# Shaping a nanobody against a Pseudomonas secretion protein

The starting design is a 126-residue nanobody that sits mainly against the strands of a Pseudomonas type II and III secretion system protein, or possibly one domain of it. All structures and outcomes here are model-based predictions, untested by experiment.

Target sequence: MRWKIALLLLASASAASVQAADLKFSSAVDFTKMEVLLKDDQGANPDLVHLSVALAPAATERARAISLEALGQPLNLSINGQHISTGTVRSELGGELRITMSRSVAKRLLPTLID

Starting nanobody: QVQLQESGGGLVAAGGSLRLSCAASGNIASILTTGWYRQAPGKERELVASIFSDGSTNYADSVKGRFTISRDNAKNTVYLAMASLKPEDTAVYYCAALLSTVDGRGGFTPSDDLYWGQGTQVTVSS

The two are predicted to dock like this:
Amino acid sequence: MRWKIALLLLASASAASVQAADLKFSSAVDFTKMEVLLKDDQGANPDLVHLSVALAPAATERARAISLEALGQPLNLSINGQHISTGTVRSELGGELRITMSRSVAKRLLPTLID
Amino acid sequence: QVQLQESGGGLVAAGGSLRLSCAASGNIASILTTGWYRQAPGKERELVASIFSDGSTNYADSVKGRFTISRDNAKNTVYLAMASLKPEDTAVYYCAALLSTVDGRGGFTPSDDLYWGQGTQVTVSS
């Protein structure tokens, strides 16, 4: 004699709350223009590097949609398979981005941009 | 928003050691850098050491070789290990964080303002 009905109520929301959203780019496909600011003597931190990109139309739509769904939440950025930064989304992204990273991240990323 | 709680300050003899802690809570996933700043009486607040989210570090010349910044990701805590302390290291030490934000105007860029802890006093007696 035993009665054991464990109703597995799966809180489907638990999967969504575990991870930040991801935005991933391939520079060869997604970037139509790239500029790098390697040094800024007037900047607050000399170890920061700034990458400015223009996005292809399909990448722009993808960036807008993902960032819009992540409003108020962390968004992880990866380029060419490398994690670049995580930031809290204040508004949806457009087709032109400035991407600030540490010099260490830049040393790993920049060679891949010209391959 | 991020909240920072410093601890570990106190009185120590010259030549001694001290370890400061900065525990972070809130929006910690978006922290780009965490830094220790200090302000002695009558002087401007100055950066002492910083650590980026990727683990890279930076030090003021006045503390290189004596101070070490580190991070425990499991505890979301940044440490400043201070060795070979001198009377001129006497100051209020502040922890501060720079966050990364995402918006349509800027992309992935630093926040405009630092988030500050309340400070902890370090006094080095001669």

Residues are numbered sequentially along each chain, without an antibody numbering scheme. In CDR3, the nanobody's Ser100, Val102, Gly104, Gly106 and Phe108 form backbone hydrogen bonds along target stretches Thr88 to Glu92 and Arg98 to Thr100. The Phe108 ring lies against target Leu23, Leu75, Leu77 and Ile99. In CDR1, Asn27 and Ser30 hydrogen-bond to target Thr88, while CDR2's Phe52 and Asp54 meet the area around target Ser102.

Each round makes replacements in the nanobody and compares the result with the current lead, which is initially the starting design.

## Round 1: Phe52Leu and Val102Gln

Binding with Phe52Leu and Val102Gln is predicted to worsen sharply. In the lead, Phe52 rests on target Asp47, Leu48 and Ser102, and Val102 nestles against target Gly87, Thr88, Val89 and Leu93. The variant cannot be placed reliably on the target. Shrinking one hydrophobic side chain or making the other polar could each be responsible, and neither is kept.

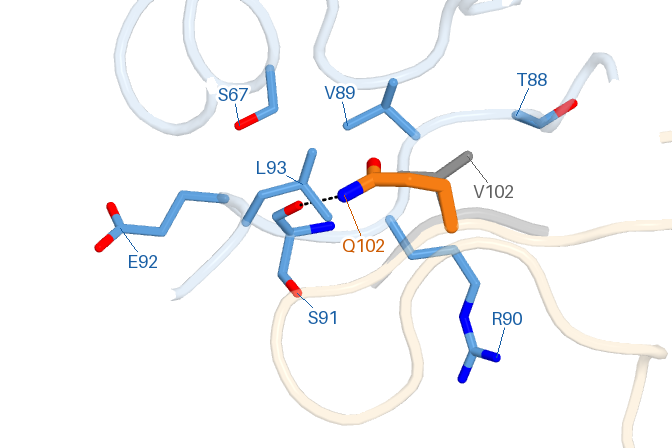
Val102Gln near target Thr88, Val89 and Leu93, with the old side chain gray, the new one orange and target residues blue. Only one of the repeated predictions is pictured each time, with dashes for its possible hydrogen bonds; the description keeps to bonds found in a majority of the models.

## Round 2: Asp54Gly and Phe108Leu

The way I read the prediction, Asp54Gly with Phe108Leu is a loss for binding. Gly54 gives up the hydrogen bond to target Ser102 and the packing against target Val105. Leu108 keeps its backbone bonds and touches target Leu77 and Ser85, but no longer reaches Leu23, Leu75 or Ile99. Both sites lose contacts, so the cost cannot be assigned to one.

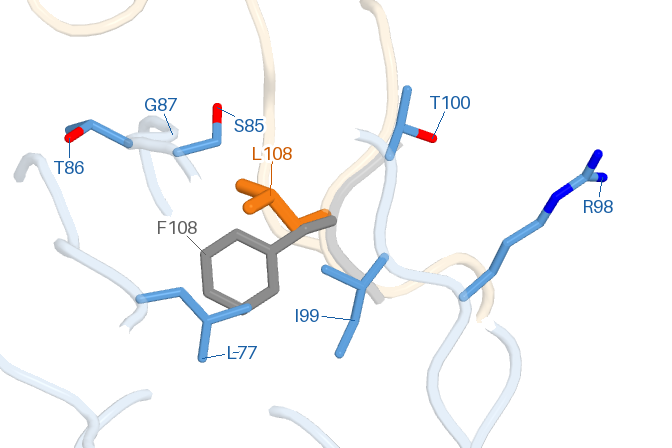
Phe108Leu beside target Leu77, Ser85 and Ile99.

## Round 3: Ser100Glu

Here is the call for Ser100Glu: predicted binding is about flat. This CDR3 position keeps its backbone bond to target Thr88, while the glutamate adds a hydrogen bond to target Ser85 and packing on Thr86 and Gly87. The cost of stripping water from a carboxylate may offset these additions. The lead stays as it is.

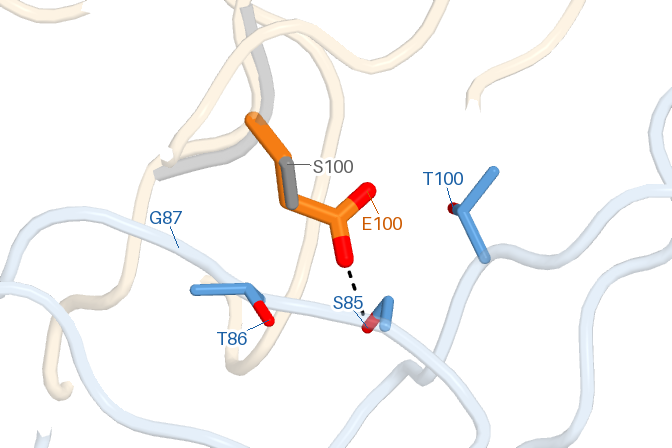
Ser100Glu beside target Ser85, Thr86 and Gly87.

## Round 4: Gly107Asn

With Gly107Asn, modelled binding falls steeply. The CDR3 glycine only grazes target Leu93, Leu97 and Arg98, yet the asparagine variant has no dependable bound arrangement. Glycine fits tight spaces and allows unusual backbone angles, and either property may matter between Gly106 and Phe108, which both bond to the target backbone.

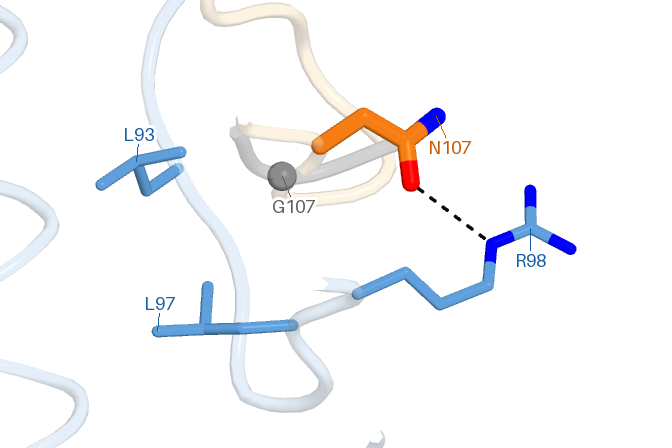
Gly107Asn near target Leu93, Leu97 and Arg98.

## Round 5: Leu32Lys

Leu32Lys comes out as a large loss for predicted binding. Leu32, in CDR1, makes only glancing contact with target Leu48, and with lysine the complex cannot be modelled with confidence. A plausible reading is that a charge is unwelcome beside this hydrophobic part of the target.

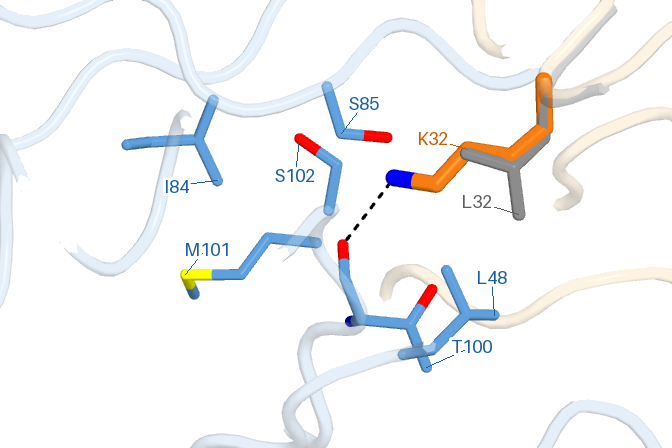
Leu32Lys near target Leu48, Thr100 and Met101.

## Round 6: Ser30Ile and Gly106Asp

The call for Ser30Ile with Gly106Asp is that computed binding stays about level. Ile30 still touches target Gly87, but both it and the nanobody's Asn27 are left without hydrogen bonds to target Thr88. Asp106 preserves the backbone bond to target Arg98. New contacts elsewhere, including a bond from the nanobody's Asp103 to target Ser91, may compensate. Neither replacement is carried forward.

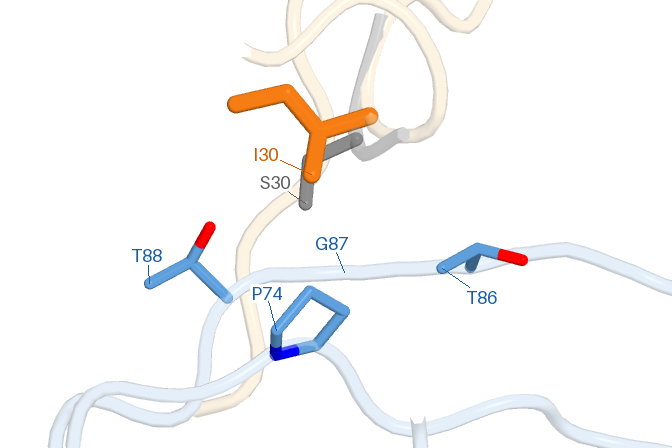
Ser30Ile beside target Pro74, Gly87 and Thr88.

## Round 7: Ser100Thr and Gly104His

Binding with Ser100Thr and Gly104His is predicted to improve. Threonine's extra methyl group lets position 100 lean on target Thr86 and Gly87 while holding the backbone bond to Thr88, and its branched shape suits an extended backbone. His104 retains the backbone bonds to target Ser91 and Glu92 and adds a side-chain bond to Ser91. Either could supply the gain, and both enter the current lead.

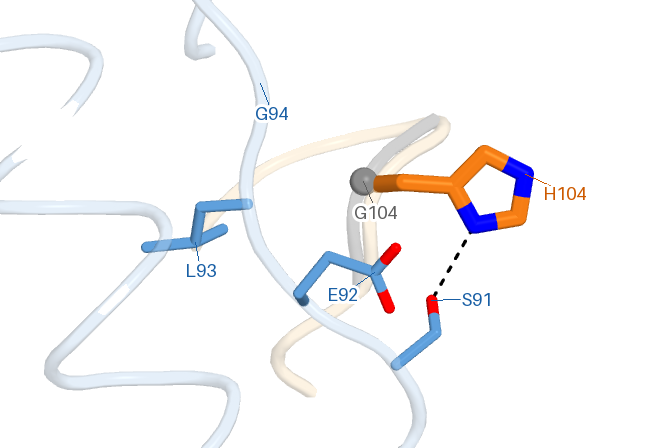
Gly104His beside target Ser91, Glu92 and Leu93.

## Round 8: Phe108Met

As the model sees it, Phe108Met is a loss for binding. Methionine keeps the backbone bonds to target Arg98 and Thr100, but lies against Leu77, Ser85 and Thr86 and lets go of Leu23, Leu75 and Ile99. Leucine lost those same partners in round 2. This single replacement suggests that a thin, flexible chain fills the hydrophobic site less well than the phenyl ring, which stays.

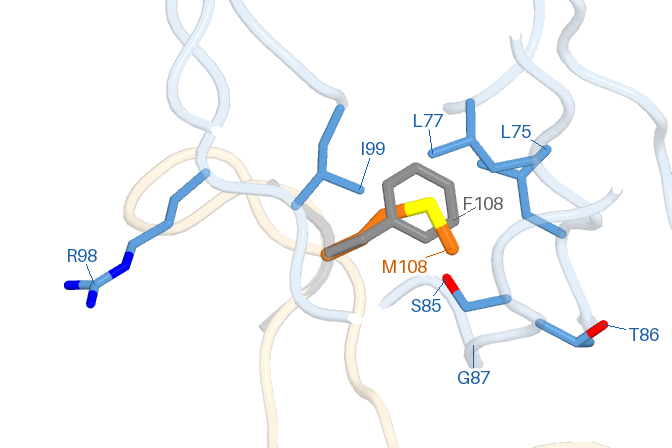
Phe108Met among target Leu75, Leu77, Ser85 and Ile99.

## Round 9: Leu32Phe

For Leu32Phe, the call is that predicted binding is up. Where leucine merely brushed target Leu48, phenylalanine presses against target Leu48, Thr100 and Met101. Elsewhere, the nanobody's Phe108 gains contact with target Ser85 and its Phe52 leaves target Asp47. The larger ring probably covers nonpolar surface that leucine could not reach and lysine suited poorly. Phe32 joins the lead.

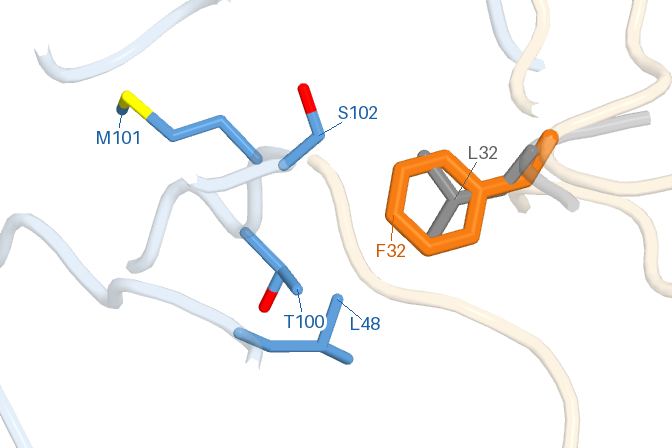
Leu32Phe beside target Leu48, Thr100 and Met101.

## Round 10: Thr101Arg and Asp103Glu

Computed binding with Thr101Arg and Asp103Glu worsens greatly. Arg101 lies against target Arg90 as threonine did, bringing like charges together. Glu103, like the aspartate, touches the target only lightly. The nanobody's His104 also loses its side-chain bond to target Ser91 and its backbone bond to Glu92. Repulsion or a shifted CDR3 could explain the drop, and the lead is unchanged.

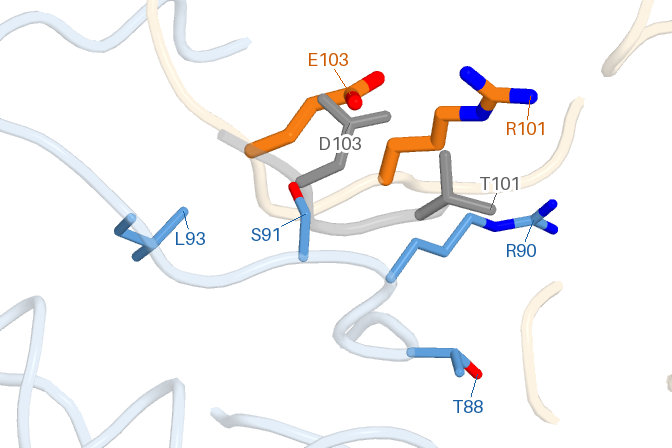
Thr101Arg and Asp103Glu near target Arg90, Ser91 and Leu93.

## Round 11: Phe32Leu, Thr100Val and Thr101Val

Taken together, Phe32Leu, Thr100Val and Thr101Val are a predicted loss for binding. Leu32 touches target Leu48 but relinquishes target Thr100 and Met101. Val100 keeps its packing but lacks the backbone bond to target Thr88, and Val101 still meets target Arg90. Undoing the gain from round 9 probably contributes, though the valines may share the cost.

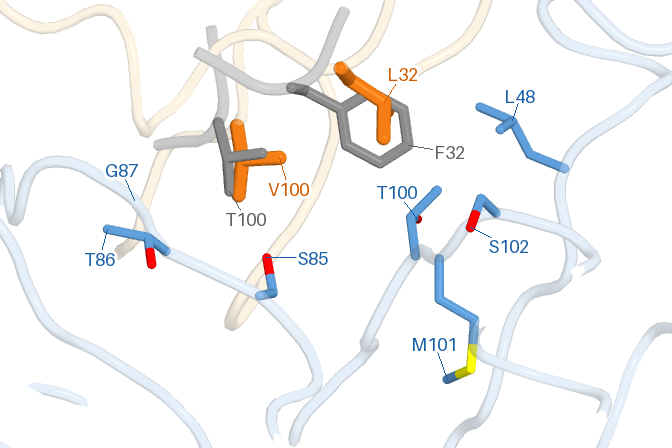
Phe32Leu and Thr100Val near target Leu48, Thr86, Gly87 and Met101.

## Round 12: Asp54Asn, Thr100Val and Asp103Asn

Here the prediction for Asp54Asn, Thr100Val and Asp103Asn is that binding is far down. Asn54 has no lasting contact, whereas aspartate engaged target Ser102 and Val105. Val100 keeps threonine's contacts this time, and Asn103 remains peripheral. Position 54 shows the clearest damage, but the variant also removes negative charges near a surface bearing several arginines, so the cause remains uncertain.

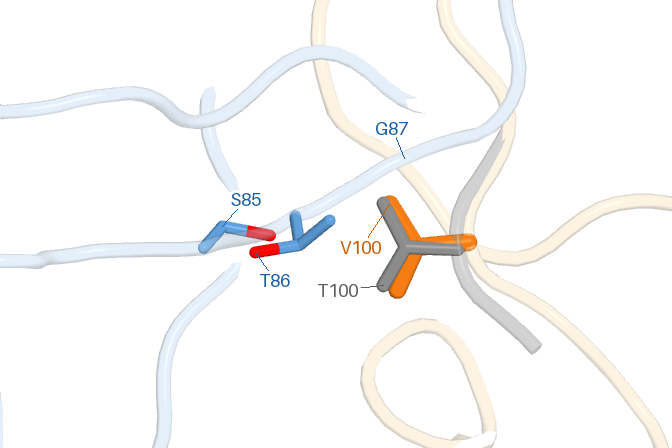
Thr100Val beside target Ser85, Thr86 and Gly87.

## Round 13: Asn27Leu, Ser30Tyr and Thr100Ile

Binding with Asn27Leu, Ser30Tyr and Thr100Ile is expected to weaken markedly. Leu27 and Tyr30 forfeit the hydrogen bonds to target Thr88, although the tyrosine rests on target Pro74 and Thr88. Ile100 matches threonine's contacts. Farther away, the nanobody's Ala29 leaves target Pro74 and its Phe108 leaves target Ile99. Since round 6 lost the same hydrogen bonds at little net cost, added bulk shifting the fit may matter here.

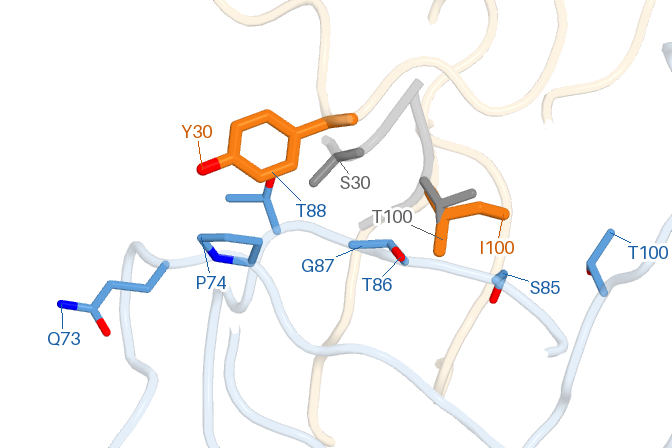
Ser30Tyr and Thr100Ile near target Pro74, Thr86, Gly87 and Thr88.

## Round 14: Ile28Thr, Thr33Ile and His104Gly

The way I read the model, Ile28Thr, Thr33Ile and His104Gly are together a gain for binding. In CDR1, position 28 has no persistent target contact before or after, and Ile33 gains only a faint touch of target Asn45. Gly104 drops histidine's side-chain bond to target Ser91 but keeps the backbone bonds. These contacts do not explain the improvement, which might come from loop shape. All three replacements pass into the current lead.

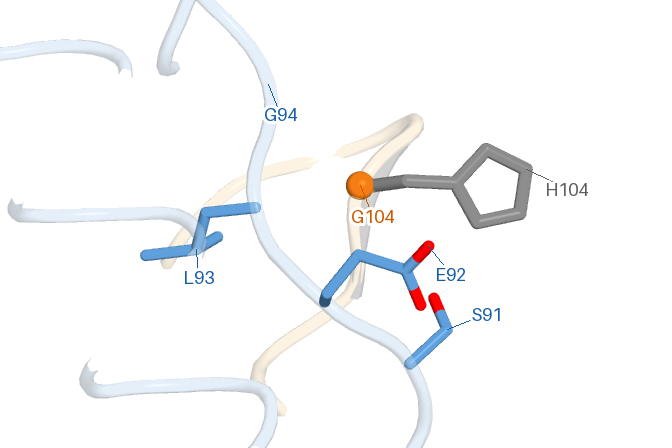
His104Gly beside target Ser91, Glu92 and Leu93.

## Round 15: Phe32Tyr and Gly104Tyr

The computed call for Phe32Tyr with Gly104Tyr is that binding is sharply down. Tyr32 stays on target Leu48 and Met101 and gains a hydrogen bond to the backbone of target Ser102, but loses target Thr100. Tyr104 keeps the bond to target Ser91 and loses the one to Glu92. The hydroxyl at 32 or the bulk at 104 may disturb the fit, and neither is kept.

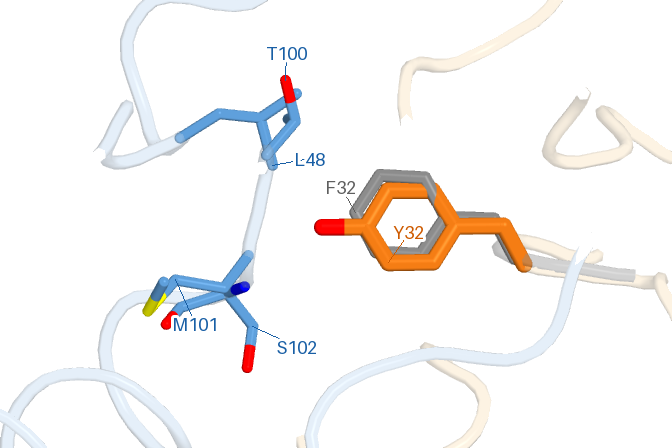
Phe32Tyr beside target Leu48, Thr100, Met101 and Ser102.

## Round 16: Asp54Gly and Thr109Ser

Modelled binding with Asp54Gly and Thr109Ser worsens. Gly54 again loses the bond to target Ser102 and only skims Ser104 and Val105. Ser109, lacking threonine's methyl group, no longer rests on target Arg98. The nanobody's Ala29 and Ser30 also shed contacts. Every variant lacking Asp54 has fared worse, which suggests it is useful, although it has never been replaced alone.

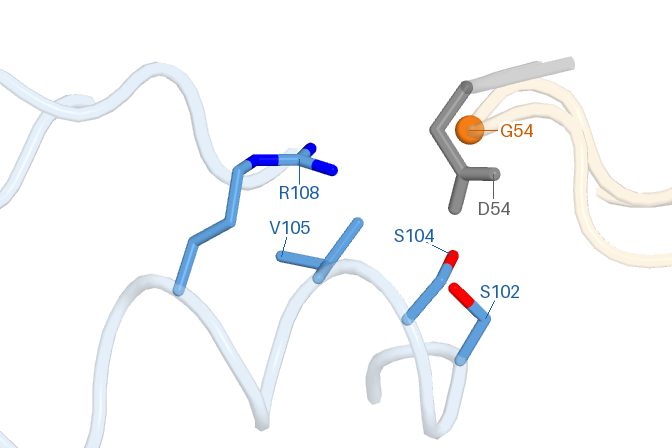
Asp54Gly near target Ser102, Ser104 and Val105.

## Round 17: Phe52Trp and Asp103Asn

By the prediction, Phe52Trp with Asp103Asn is a heavy loss for binding. Trp52 adds target Asp47 to its contacts with Leu48 and Ser102, but the nanobody's Phe32 loses target Thr100 and its Asp54 loses target Val105. Asn103 makes only slight contact, much as aspartate did. The larger ring may displace its neighbours, or the missing charge at 103 may matter.

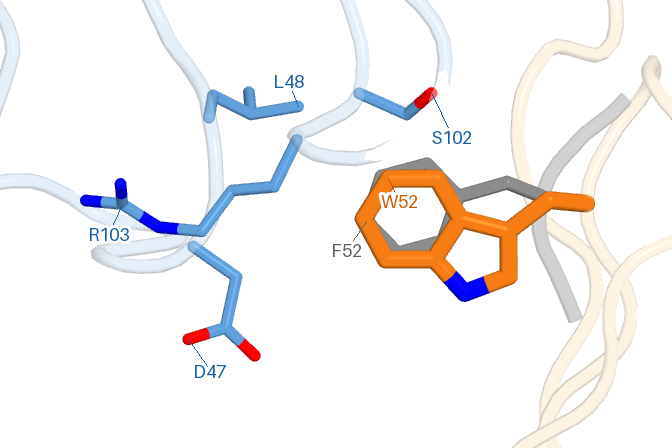
Phe52Trp beside target Asp47, Leu48 and Ser102.

## Round 18: Ser56Gly, Gly104Asp and Phe108Trp

Here is the call for Ser56Gly, Gly104Asp and Phe108Trp: predicted binding is far down. Gly56 gives up light contact with target Ser102 and Ser104. Asp104 engages target Ser91 more closely but loses the backbone bond to Glu92. Trp108 gains target Asn76, Leu93 and a hydrogen bond to Ser85 while leaving Leu23, and the nanobody's Thr109 shifts from target Arg98 to Thr100. The new contacts may come at the price of a distorted CDR3, but no replacement can be singled out.

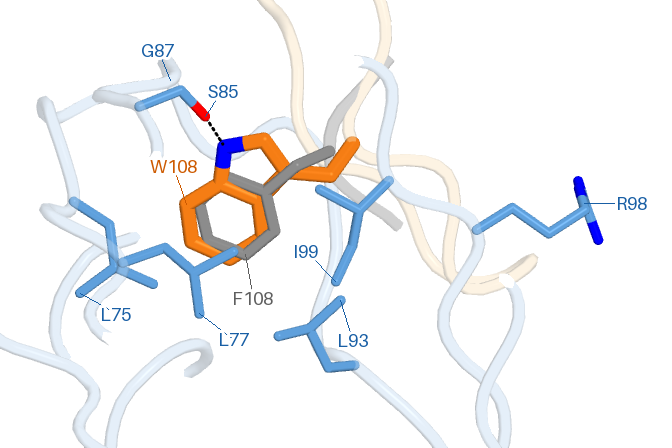
Phe108Trp among target Leu75, Leu77, Ser85, Leu93 and Ile99.

## The resulting design

The best design is the lead from round 14, with a confidently modelled interface and predicted binding far better than at the start. It carries Ile28Thr, Leu32Phe, Thr33Ile and Ser100Thr, with position 104 back to glycine. Of these, only Leu32Phe was tried alone.

Final nanobody: QVQLQESGGGLVAAGGSLRLSCAASGNTASIFITGWYRQAPGKERELVASIFSDGSTNYADSVKGRFTISRDNAKNTVYLAMASLKPEDTAVYYCAALLTTVDGRGGFTPSDDLYWGQGTQVTVSS

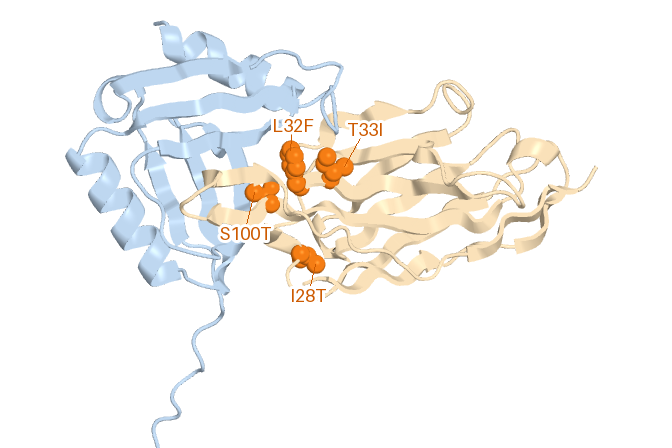
The whole final complex, with the target pale blue, the nanobody pale orange and side chains that differ from the start as orange spheres.

## What this target wants from a binder

The predictions favor a CDR3 that keeps its backbone bonds to target Thr88, Arg90, Ser91, Glu92, Arg98 and Thr100. In the nanobody, this goes with threonine at 100, a compact hydrophobic valine at 102 and glycine at 107. Glycine suffices at 104, where histidine also preserves the backbone bonds but tyrosine and aspartate lose the one to target Glu92.

They also favor phenylalanine at nanobody position 108, against target Leu23, Leu75, Leu77 and Ile99, and at position 32, against target Leu48, Thr100 and Met101. On less direct evidence, they support keeping the nanobody's Phe52 and Asp54 near target Ser102, Asp103 in CDR3, and small polar residues at 27 and 30 facing target Thr88.

The clearest things to avoid are lysine at 32, asparagine at 107 and methionine at 108. Larger aromatics at 32, 52 and 108, and arginine facing target Arg90, are also suspect, though they appeared only alongside other replacements. An added contact or hydrogen bond is no guarantee of better predicted binding, so check what its neighbours lose.